# Designing a minibinder against a Bacteroidota copper chaperone

Target sequence: MSEFKFKTNINCNNCIRSVSGFIEEVPHLEKWEVNTDHQNKILNVVGDGLSAEAIIEAVEDAGYDIEIIKE

Starting minibinder sequence: GVKEKIIELKAKFRSFRKRVIKALKEMKSLEELRRKAKEFKEERKEFMKLAREVFDLAEGNADDDEEVMEAIRDFRRIFKAFLKEVKKRQ

Co-folded model of the target and the binder:
Amino acid sequence: MSEFKFKTNINCNNCIRSVSGFIEEVPHLEKWEVNTDHQNKILNVVGDGLSAEAIIEAVEDAGYDIEIIKE
Amino acid sequence: GVKEKIIELKAKFRSFRKRVIKALKEMKSLEELRRKAKEFKEERKEFMKLAREVFDLAEGNADDDEEVMEAIRDFRRIFKAFLKEVKKRQ
């Protein structure tokens, strides 16, 4: 089971709606959420076999910035 | 204002749709179509950035927000139809 966190600029509910159409097409995505209360607008994703690179591409295709958090 | 930006967004969609239709009618090689697909993908990214700006201008107005979302769905639908047709010709 893979879990990734990203810093993004996805800053509103409509932003989340617009990104959802792109990110939900990523294979193996099981759960995702954006915490817009955090200054960095943290995107959390979970999925077995999920590719972090595919998530990055989907978010960038939707017109938003994204950077993986290494912890 | 926001109404003018929504009109601009819808006009960009209509222009894109016309160019998709033209490309599918006139381009004969897969190479040309695949190159055009890359151009349309970049245009979608630019369209999404403009839509983001319009959401900011709408400041939570439900009618304006929904018009922007509709334009996004329309753009994505036409782009997916283009890709499906290119795949069918492979």
């Amino acid at each position: 089971m893979s879990e990734f966190k990203f810093k993004t600029n996805i800053n509103c509910n409509n932003c989340i709606r617009s990104v959802s159409g792109f990110i939900e097409e990523v294979p193996h995505l099981e759960k995702w959420e954006v915490n817009t209360d955090h200054q960095n607008k943290i995107l959390n994703v979970v999925g077995d076999g999920l590719s972090a690179e595919a998530i990055i591409e989907a978010v960038e295709d939707a017109g938003y910035d994204i950077e993986i958090i290494k912890e | 204002g926001v109404k003018e930006k929504i009109i601009e967004l819808k006009a960009k969609f209509r222009s894109f749709r016309k160019r998709v239709i033209k490309a599918l009618k006139e381009m004969k090689s897969l190479e040309e179509l695949r190159r055009k697909a890359k151009e349309f993908k970049e245009e979608r990214k630019e369209f999404m950035k403009l839509a983001r700006e319009v959401f900011d201008l709408a400041e939570g107005n439900a009618d304006d927000d929904e018009e922007v979302m509709e334009a996004i769905r329309d753009f994505r639908r036409i782009f997916k139809a283009f890709l499906k047709e290119v795949k069918k010709r492979q």

Every structure and outcome described here is a computed prediction, with no binding measurements behind it.

## Variant 1

The binder's Lys45, on helix 2, only grazes the target's Glu60, Asp61 and Gly63. What does Lys45→Arg do?

Predicted affinity increases, and this variant becomes the running best. Arg45 packs against target Glu60 and forms a salt bridge with Asp61. Its longer reach and broad, charged tip probably suit this acidic patch.

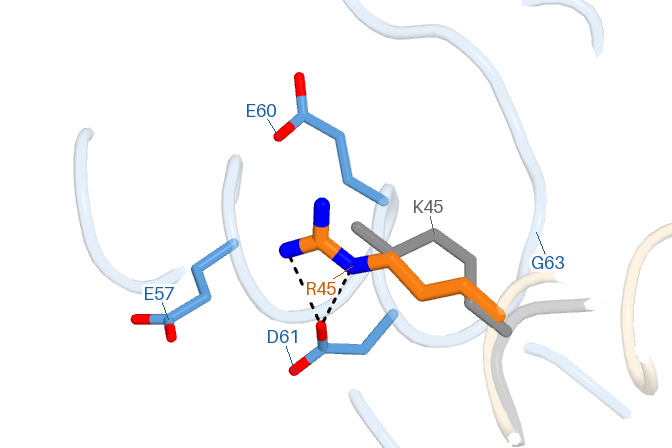
Lys45→Arg near target Glu57, Glu60, Asp61 and Gly63, with the old side chain gray, the new one orange and target residues blue. Dashes in these pictures mark polar contacts in a single prediction; the description keeps to bonds found in a majority of the models.

## Variant 2

On helix 3, the binder's Lys80 forms a salt bridge with target Glu25. How does Lys80→Tyr fare?

The replacement is predicted to be harmful and is dropped. Tyr80 packs against target Glu25 and hydrogen-bonds to it, but a neutral ring apparently cannot make up for the lost charge pairing.

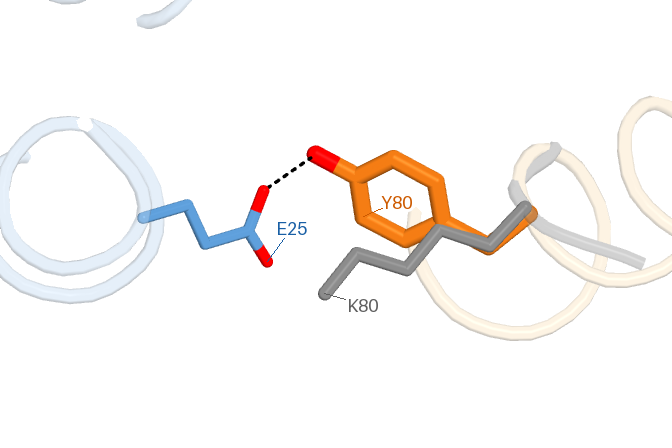
Lys80→Tyr beside target Glu25.

## Variant 3

The binder's Lys41 (helix 2) pairs with target Glu57, while its Asp74 (helix 3) has no steady target contact. What if Lys41→Arg and Asp74→Leu accompany Lys80→Tyr, at the Glu25 contact?

This variant is expected to be a much weaker binder and is discarded. It has no reliably modelled placement on the target. The loss exceeds that from Tyr80 alone, implicating one or both added replacements, though the contacts do not explain it.

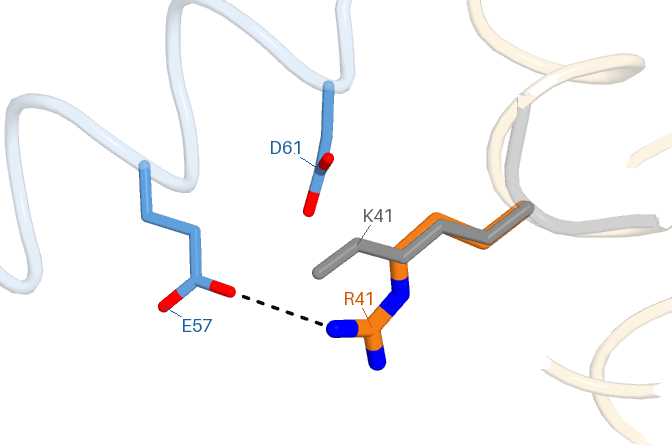
Lys41→Arg near target Glu57 and Asp61.

## Variant 4

The binder's Arg14, on helix 1, makes no lasting contact with the target. What happens when Arg14→Val joins Lys80→Tyr, opposite target Glu25?

Predicted affinity decreases, so the running best stands. Val14 also stays clear of the target, and Tyr80 again packs against and hydrogen-bonds to target Glu25. The missing salt bridge is probably explanation enough.

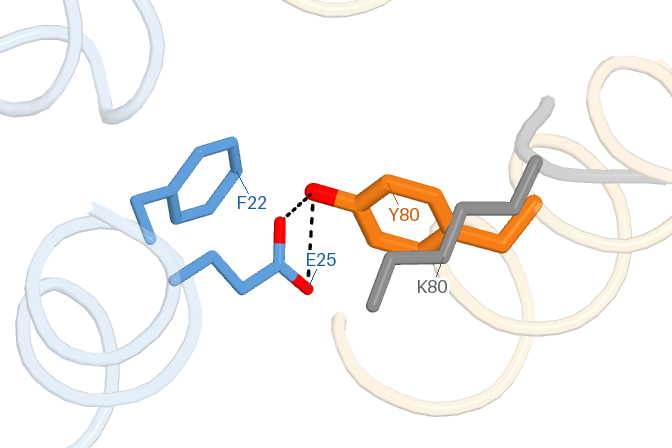
Lys80→Tyr near target Phe22 and Glu25.

## Variant 5

The binder's Arg19 (helix 1) lacks a steady target contact, and its Lys41 pairs with target Glu57. What comes of Arg19→Glu with Lys41→Arg?

The pair is predicted to be harmless but brings no clear gain, and is not kept. Glu19 remains off the interface, while Arg41 forms salt bridges with target Glu57 and Asp61. An added contact need not improve the whole design.

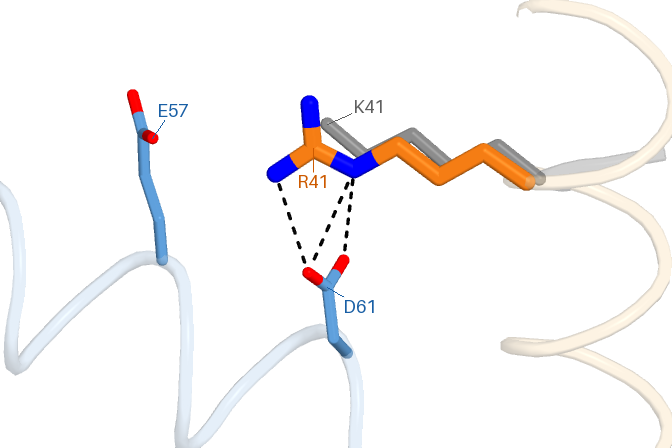
Lys41→Arg facing target Glu57 and Asp61.

## Variant 6

On the binder's helix 2, Met48 packs against target Phe22 and Ala62, and Phe55 against target Asn14. How do Met48→Leu and Phe55→Leu fare alongside Lys80→Arg, at the Glu25 salt bridge?

Predicted affinity decreases sharply, and the variant is rejected. No dependable bound arrangement emerges. Branched leucine may fit the target's hydrophobic patch less well than flexible methionine, but no replacement is tested alone.

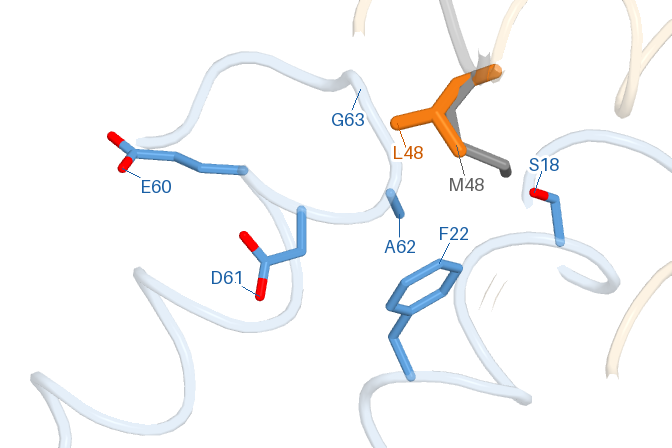
Met48→Leu among target Ser18, Phe22, Glu60, Asp61, Ala62 and Gly63.

## Variant 7

The binder's Arg45 engages target Glu60 and Asp61, its Met48 covers Phe22 and Ala62, and its Ile72 (helix 3) brushes Ser18. What follows from Arg45→Asp, Met48→Ala and Ile72→Leu?

The set is predicted to be very harmful and is abandoned. How it would sit on the target is uncertain. Asp45 would face like charges, and Ala48 would leave hydrophobic surface uncovered, so either could contribute.

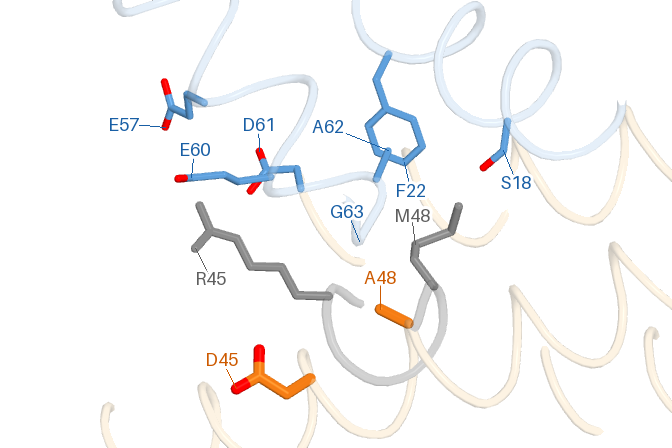
Arg45→Asp and Met48→Ala near target Ser18, Phe22, Glu57, Glu60, Asp61, Ala62 and Gly63.

## Variant 8

The binder's Arg52 (helix 2) hydrogen-bonds to the backbone of target Gly63 and packs against Tyr64, while its Phe55 rests on Asn14. What do Arg52→Glu and Phe55→Ala do?

A much weaker binder is expected, and neither is kept. The complex cannot be modelled with confidence. Plausibly, glutamate cannot donate the hydrogen bond to the target's loop, and alanine gives up too much packing.

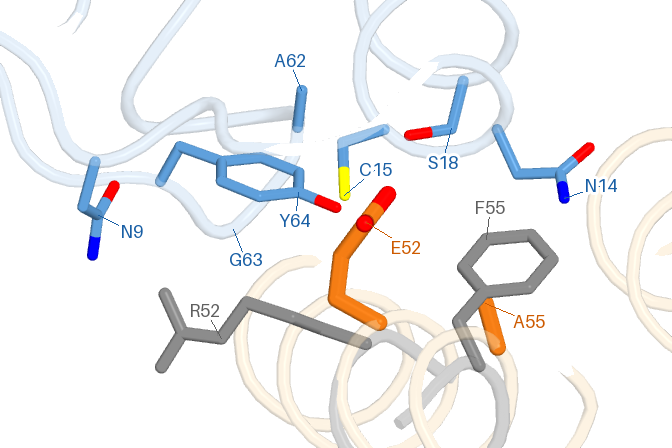
Arg52→Glu and Phe55→Ala, overlaid on the earlier design's pose, near target Asn9, Asn14, Cys15, Ser18, Ala62, Gly63 and Tyr64.

## Variant 9

The binder's Arg44 (helix 2) packs against target Phe22 and pairs with Asp61, its Phe55 touches Asn14, and its Glu66 (helix 3) pairs with Arg17. How do Arg44→Asn, Phe55→Gln and Glu66→Gln fare?

Predicted affinity decreases steeply, leaving the running best unchanged. No trustworthy pose is found. Removing charge pairs and a packing ring together may be too much, though their separate costs are unknown.

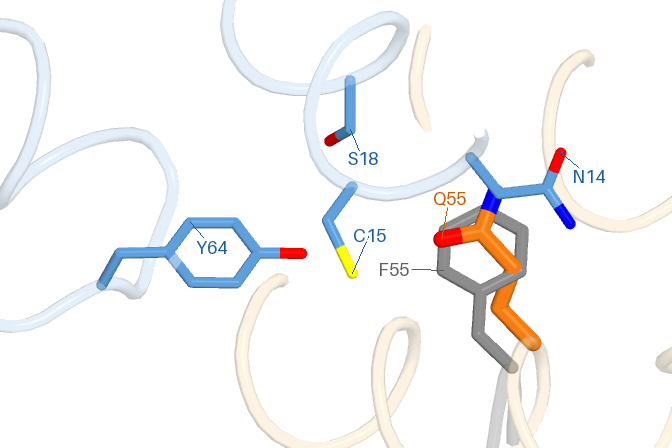
Phe55→Gln near target Asn14, Cys15, Ser18 and Tyr64.

## Variant 10

The binder's Lys41 and Arg45 form salt bridges with target Glu57 and Asp61, respectively. What is the effect of Lys41→Glu with Arg45→Ser?

These replacements are predicted to be severely harmful and are discarded. The binder's position becomes uncertain, probably because an acid and a short neutral side chain cannot complement the target's acidic helix.

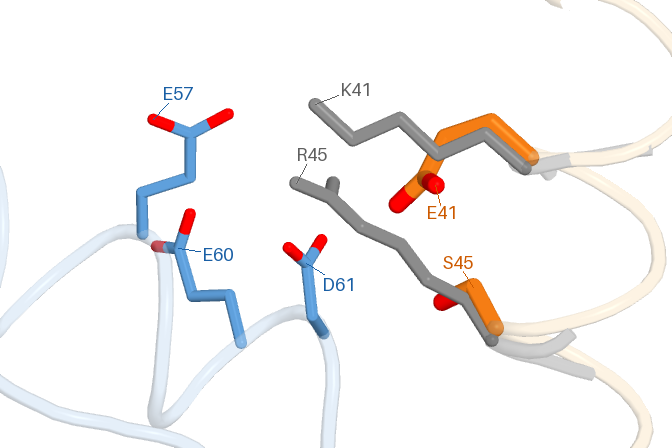
Arg45→Ser and Lys41→Glu, overlaid on the earlier design's pose, near target Glu57, Glu60 and Asp61.

## Variant 11

The binder's Met69 (helix 3) lies against target Arg17 and Ser18, its Arg45 against Glu60 and Asp61, and its Phe55 against Asn14. What happens with Arg45→Gln, Phe55→Leu and Met69→Gly?

The variant is expected to be a far weaker binder and is dropped. It lacks a convincing docked structure. Likely contributors are the lost charge at 45 and the glycine, which offers no side chain and tends to destabilize helices.

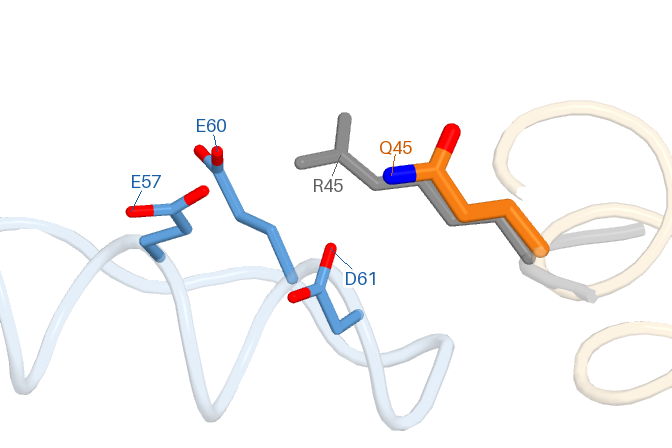
Arg45→Gln, overlaid on the earlier design's pose, near target Glu57, Glu60 and Asp61.

## Variant 12

The binder's Lys41 pairs with target Glu57, its Arg52 contacts Gly63 and Tyr64, and its Met69 packs against Arg17 and Ser18. How do Lys41→Arg, Arg52→Asn and Met69→Phe fare?

This variant is expected to be a stronger binder and becomes the running best. Arg41 pairs with target Glu57 and Asp61. Asn52 hydrogen-bonds to target Ser18, Tyr64 and the Ala62 backbone, and packs against Tyr64. Phe69 spreads across target Asn14, Arg17 and Ser18.

Elsewhere, binder Arg45 gains a salt bridge with target Glu60, while binder Asp65 stops packing against Asn14. Since Arg41 brought no clear gain in variant 5, the compact amide and broad ring are plausible sources of the improvement, though neither is isolated.

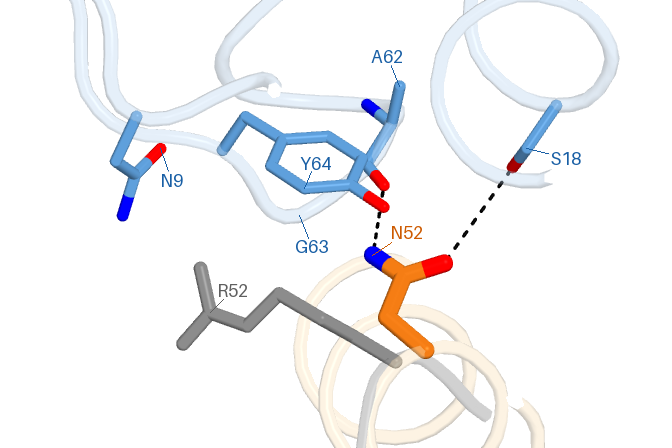
Arg52→Asn among target Asn9, Ser18, Ala62, Gly63 and Tyr64.

## Variant 13

The binder's Arg76 (helix 3) packs against target Gly21 and Phe22, hydrogen-bonds to the Gly21 backbone and pairs with Glu25. Its Met48 covers target Phe22 and Ala62, and its Glu66 pairs with Arg17. What do Met48→Ile, Glu66→Lys and Arg76→His do?

Predicted affinity decreases greatly, and none is kept. No bound structure is well supported. Lys66 may repel target Arg17, histidine lacks arginine's reach, and isoleucine could fit poorly at 48.

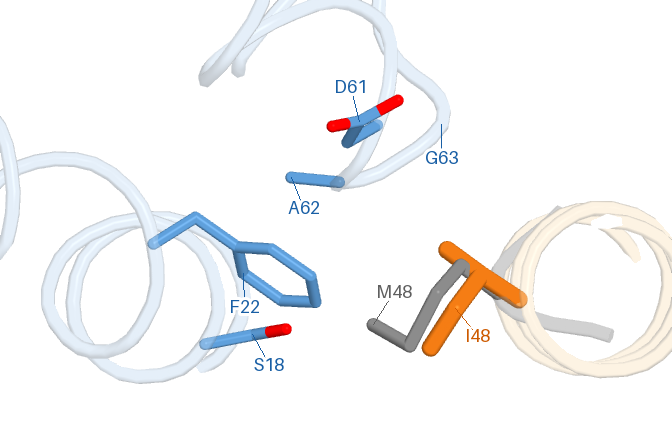
Met48→Ile near target Ser18, Phe22, Asp61, Ala62 and Gly63.

## Variant 14

The binder's Lys49 (helix 2) packs against target Gly63, its Phe55 against Asn14, and its Phe69 against Asn14, Arg17 and Ser18. What comes of Lys49→Gln, Phe55→Leu and Phe69→Asn?

The combination is predicted to be very harmful, so the running best stays. Gln49 still packs against target Gly63, but Leu55 only skims Asn14, and Asn69 merely brushes Arg17. Thinner coverage of this target helix is the likely cause.

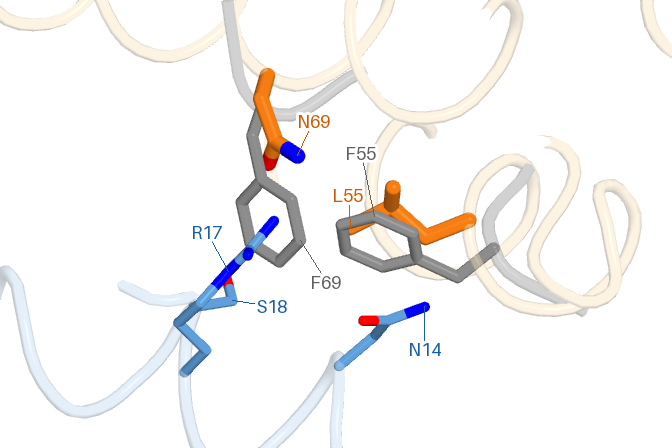
Phe69→Asn and Phe55→Leu near target Asn14, Arg17 and Ser18.

## Variant 15

The binder's Arg41 and Arg45 together pair with target Glu57, Glu60 and Asp61, and its Phe55 rests on Asn14. How do Arg41→Glu, Arg45→Glu and Phe55→Met fare?

A far weaker binder is expected, and the variant is rejected. Its placement is unreliable, most likely because charge attraction turns into repulsion. Any effect of Met55 is obscured.

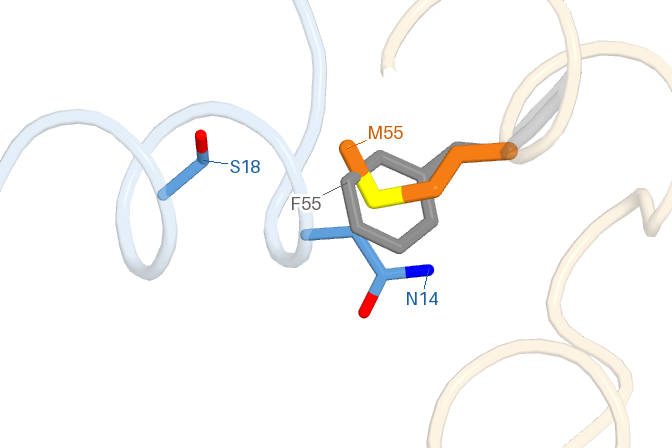
Phe55→Met, overlaid on the earlier design's pose, near target Asn14 and Ser18.

## Variant 16

The binder's Lys3 and Ile21, on helix 1, have no steady target contacts, while its Phe55 packs against target Asn14. What follows from Lys3→Arg, Ile21→Glu and Phe55→Leu?

The set is predicted to be helpful and becomes the running best. Leu55 packs against target Asn14, and Arg3 and Glu21 stay off the interface, so the contacts do not explain the gain. Leucine appears acceptable at 55, suggesting that its companions drove the earlier losses.

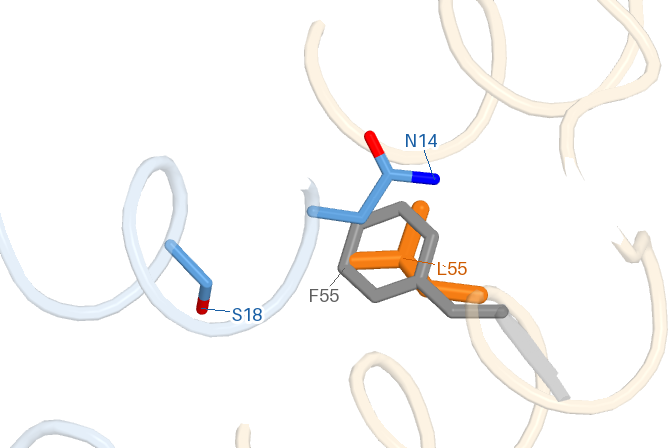
Phe55→Leu near target Asn14 and Ser18.

## Variant 17

The binder's Arg44 packs against target Phe22 and Asp61 and forms a salt bridge with the latter. Its Asp65 (helix 3) hydrogen-bonds to target Asn14. What do Arg44→Asn and Asp65→Ile do?

Predicted affinity increases, making this the running best. Asn44 keeps the packing against target Phe22 and hydrogen-bonds to the Asp61 backbone, while Ile65 scarcely reaches Asn14.

Binder Arg41 now also packs against target Glu57 and Asp61, and binder Lys80 against Phe22. Binder Leu55 stops packing against target Asn14, and binder Arg76 and Lys80 lose their salt bridges with Glu25. A shorter residue at 44 may let the interface settle differently, but the credit cannot be divided.

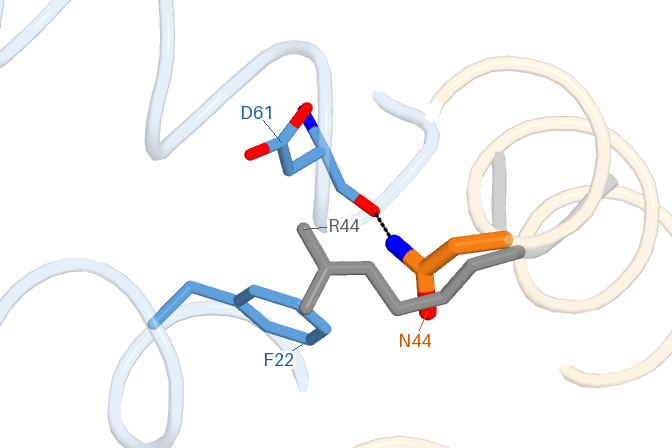
Arg44→Asn beside target Phe22 and Asp61.

## Variant 18

The binder's Phe69 covers target Asn14, Arg17 and Ser18. What does Phe69→Asn do alone?

Predicted affinity decreases sharply, so Phe69 stays. Asn69 makes only a glancing contact with target Arg17. Binder Leu55 regains its packing against target Asn14, and binder Arg73 is no longer near the like-charged Arg17, but neither compensates. The ring's broad packing surface probably matters greatly.

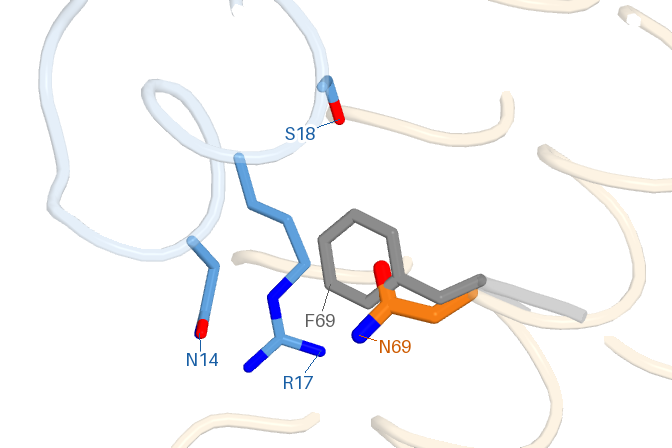
Phe69→Asn near target Asn14, Arg17 and Ser18.

## Variant 19

The binder's Arg45 packs against and pairs with target Glu60 and Asp61, while its Ile65 grazes Asn14. How do Arg45→Asn and Ile65→Thr fare?

The pair is predicted to be very harmful and is discarded. Asn45 hardly reaches target Glu60 and Asp61, and Thr65 only grazes Asn14. Binder Lys80 gains a salt bridge with target Asp61, but binder Arg41, Asn44 and Lys49 stop packing against target Asp61, Phe22 and Gly63, respectively. Losing Arg45 probably loosens helix 2's hold.

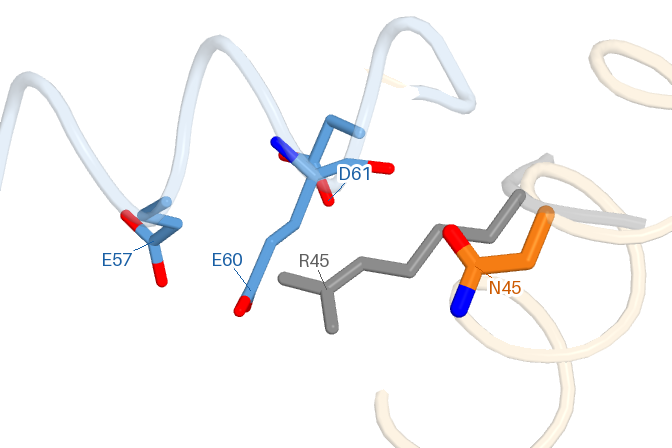
Arg45→Asn near target Glu57, Glu60 and Asp61.

## The final design

Variant 17 is the best overall and is expected to be a much stronger binder than the starting design, with a confidently modelled interface. It carries Lys3→Arg, Ile21→Glu, Lys41→Arg, Arg44→Asn, Lys45→Arg, Arg52→Asn, Phe55→Leu, Asp65→Ile and Met69→Phe.

Final sequence: GVREKIIELKAKFRSFRKRVEKALKEMKSLEELRRKAKEFREENREFMKLANEVLDLAEGNADDIEEVFEAIRDFRRIFKAFLKEVKKRQ

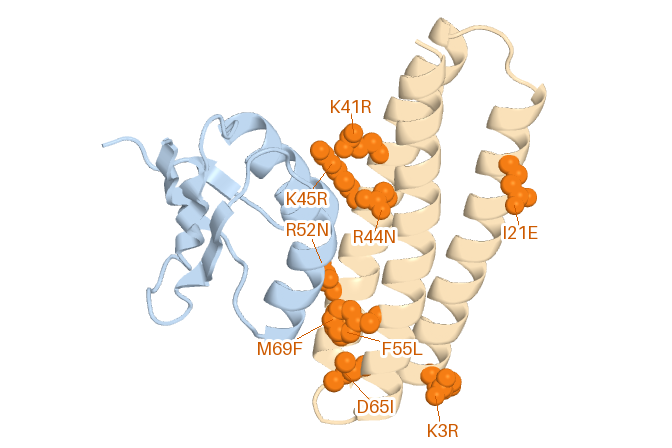
The final complex, with the target pale blue, the binder pale orange and side chains that differ from the start shown as orange spheres.

## What this target wants from a binder

The predictions favor long, positive side chains facing the target's Glu57, Glu60 and Asp61: arginine at binder position 45 most clearly, supported by arginine at 41. They also favor a broad hydrophobic side chain, such as phenylalanine, at binder position 69, over target Asn14, Arg17 and Ser18.

The evidence elsewhere comes from combined replacements. Binder Met48 suits target Phe22 and Ala62, while asparagines at 44 and 52 hydrogen-bond to the target backbone at Asp61 and Ala62. Binder Lys49, Glu66 and Arg76 maintain contacts with target Gly63, Arg17 and Gly21, respectively. Leucine is tolerated at binder position 55.

On the binder, the predictions argue against acids at 41 or 45, neutral residues at 45, small residues at 69 and tyrosine in place of Lys80. Replacing Met48 calls for caution, since every variant that does so is expected to be a much weaker binder, although each carries other changes too.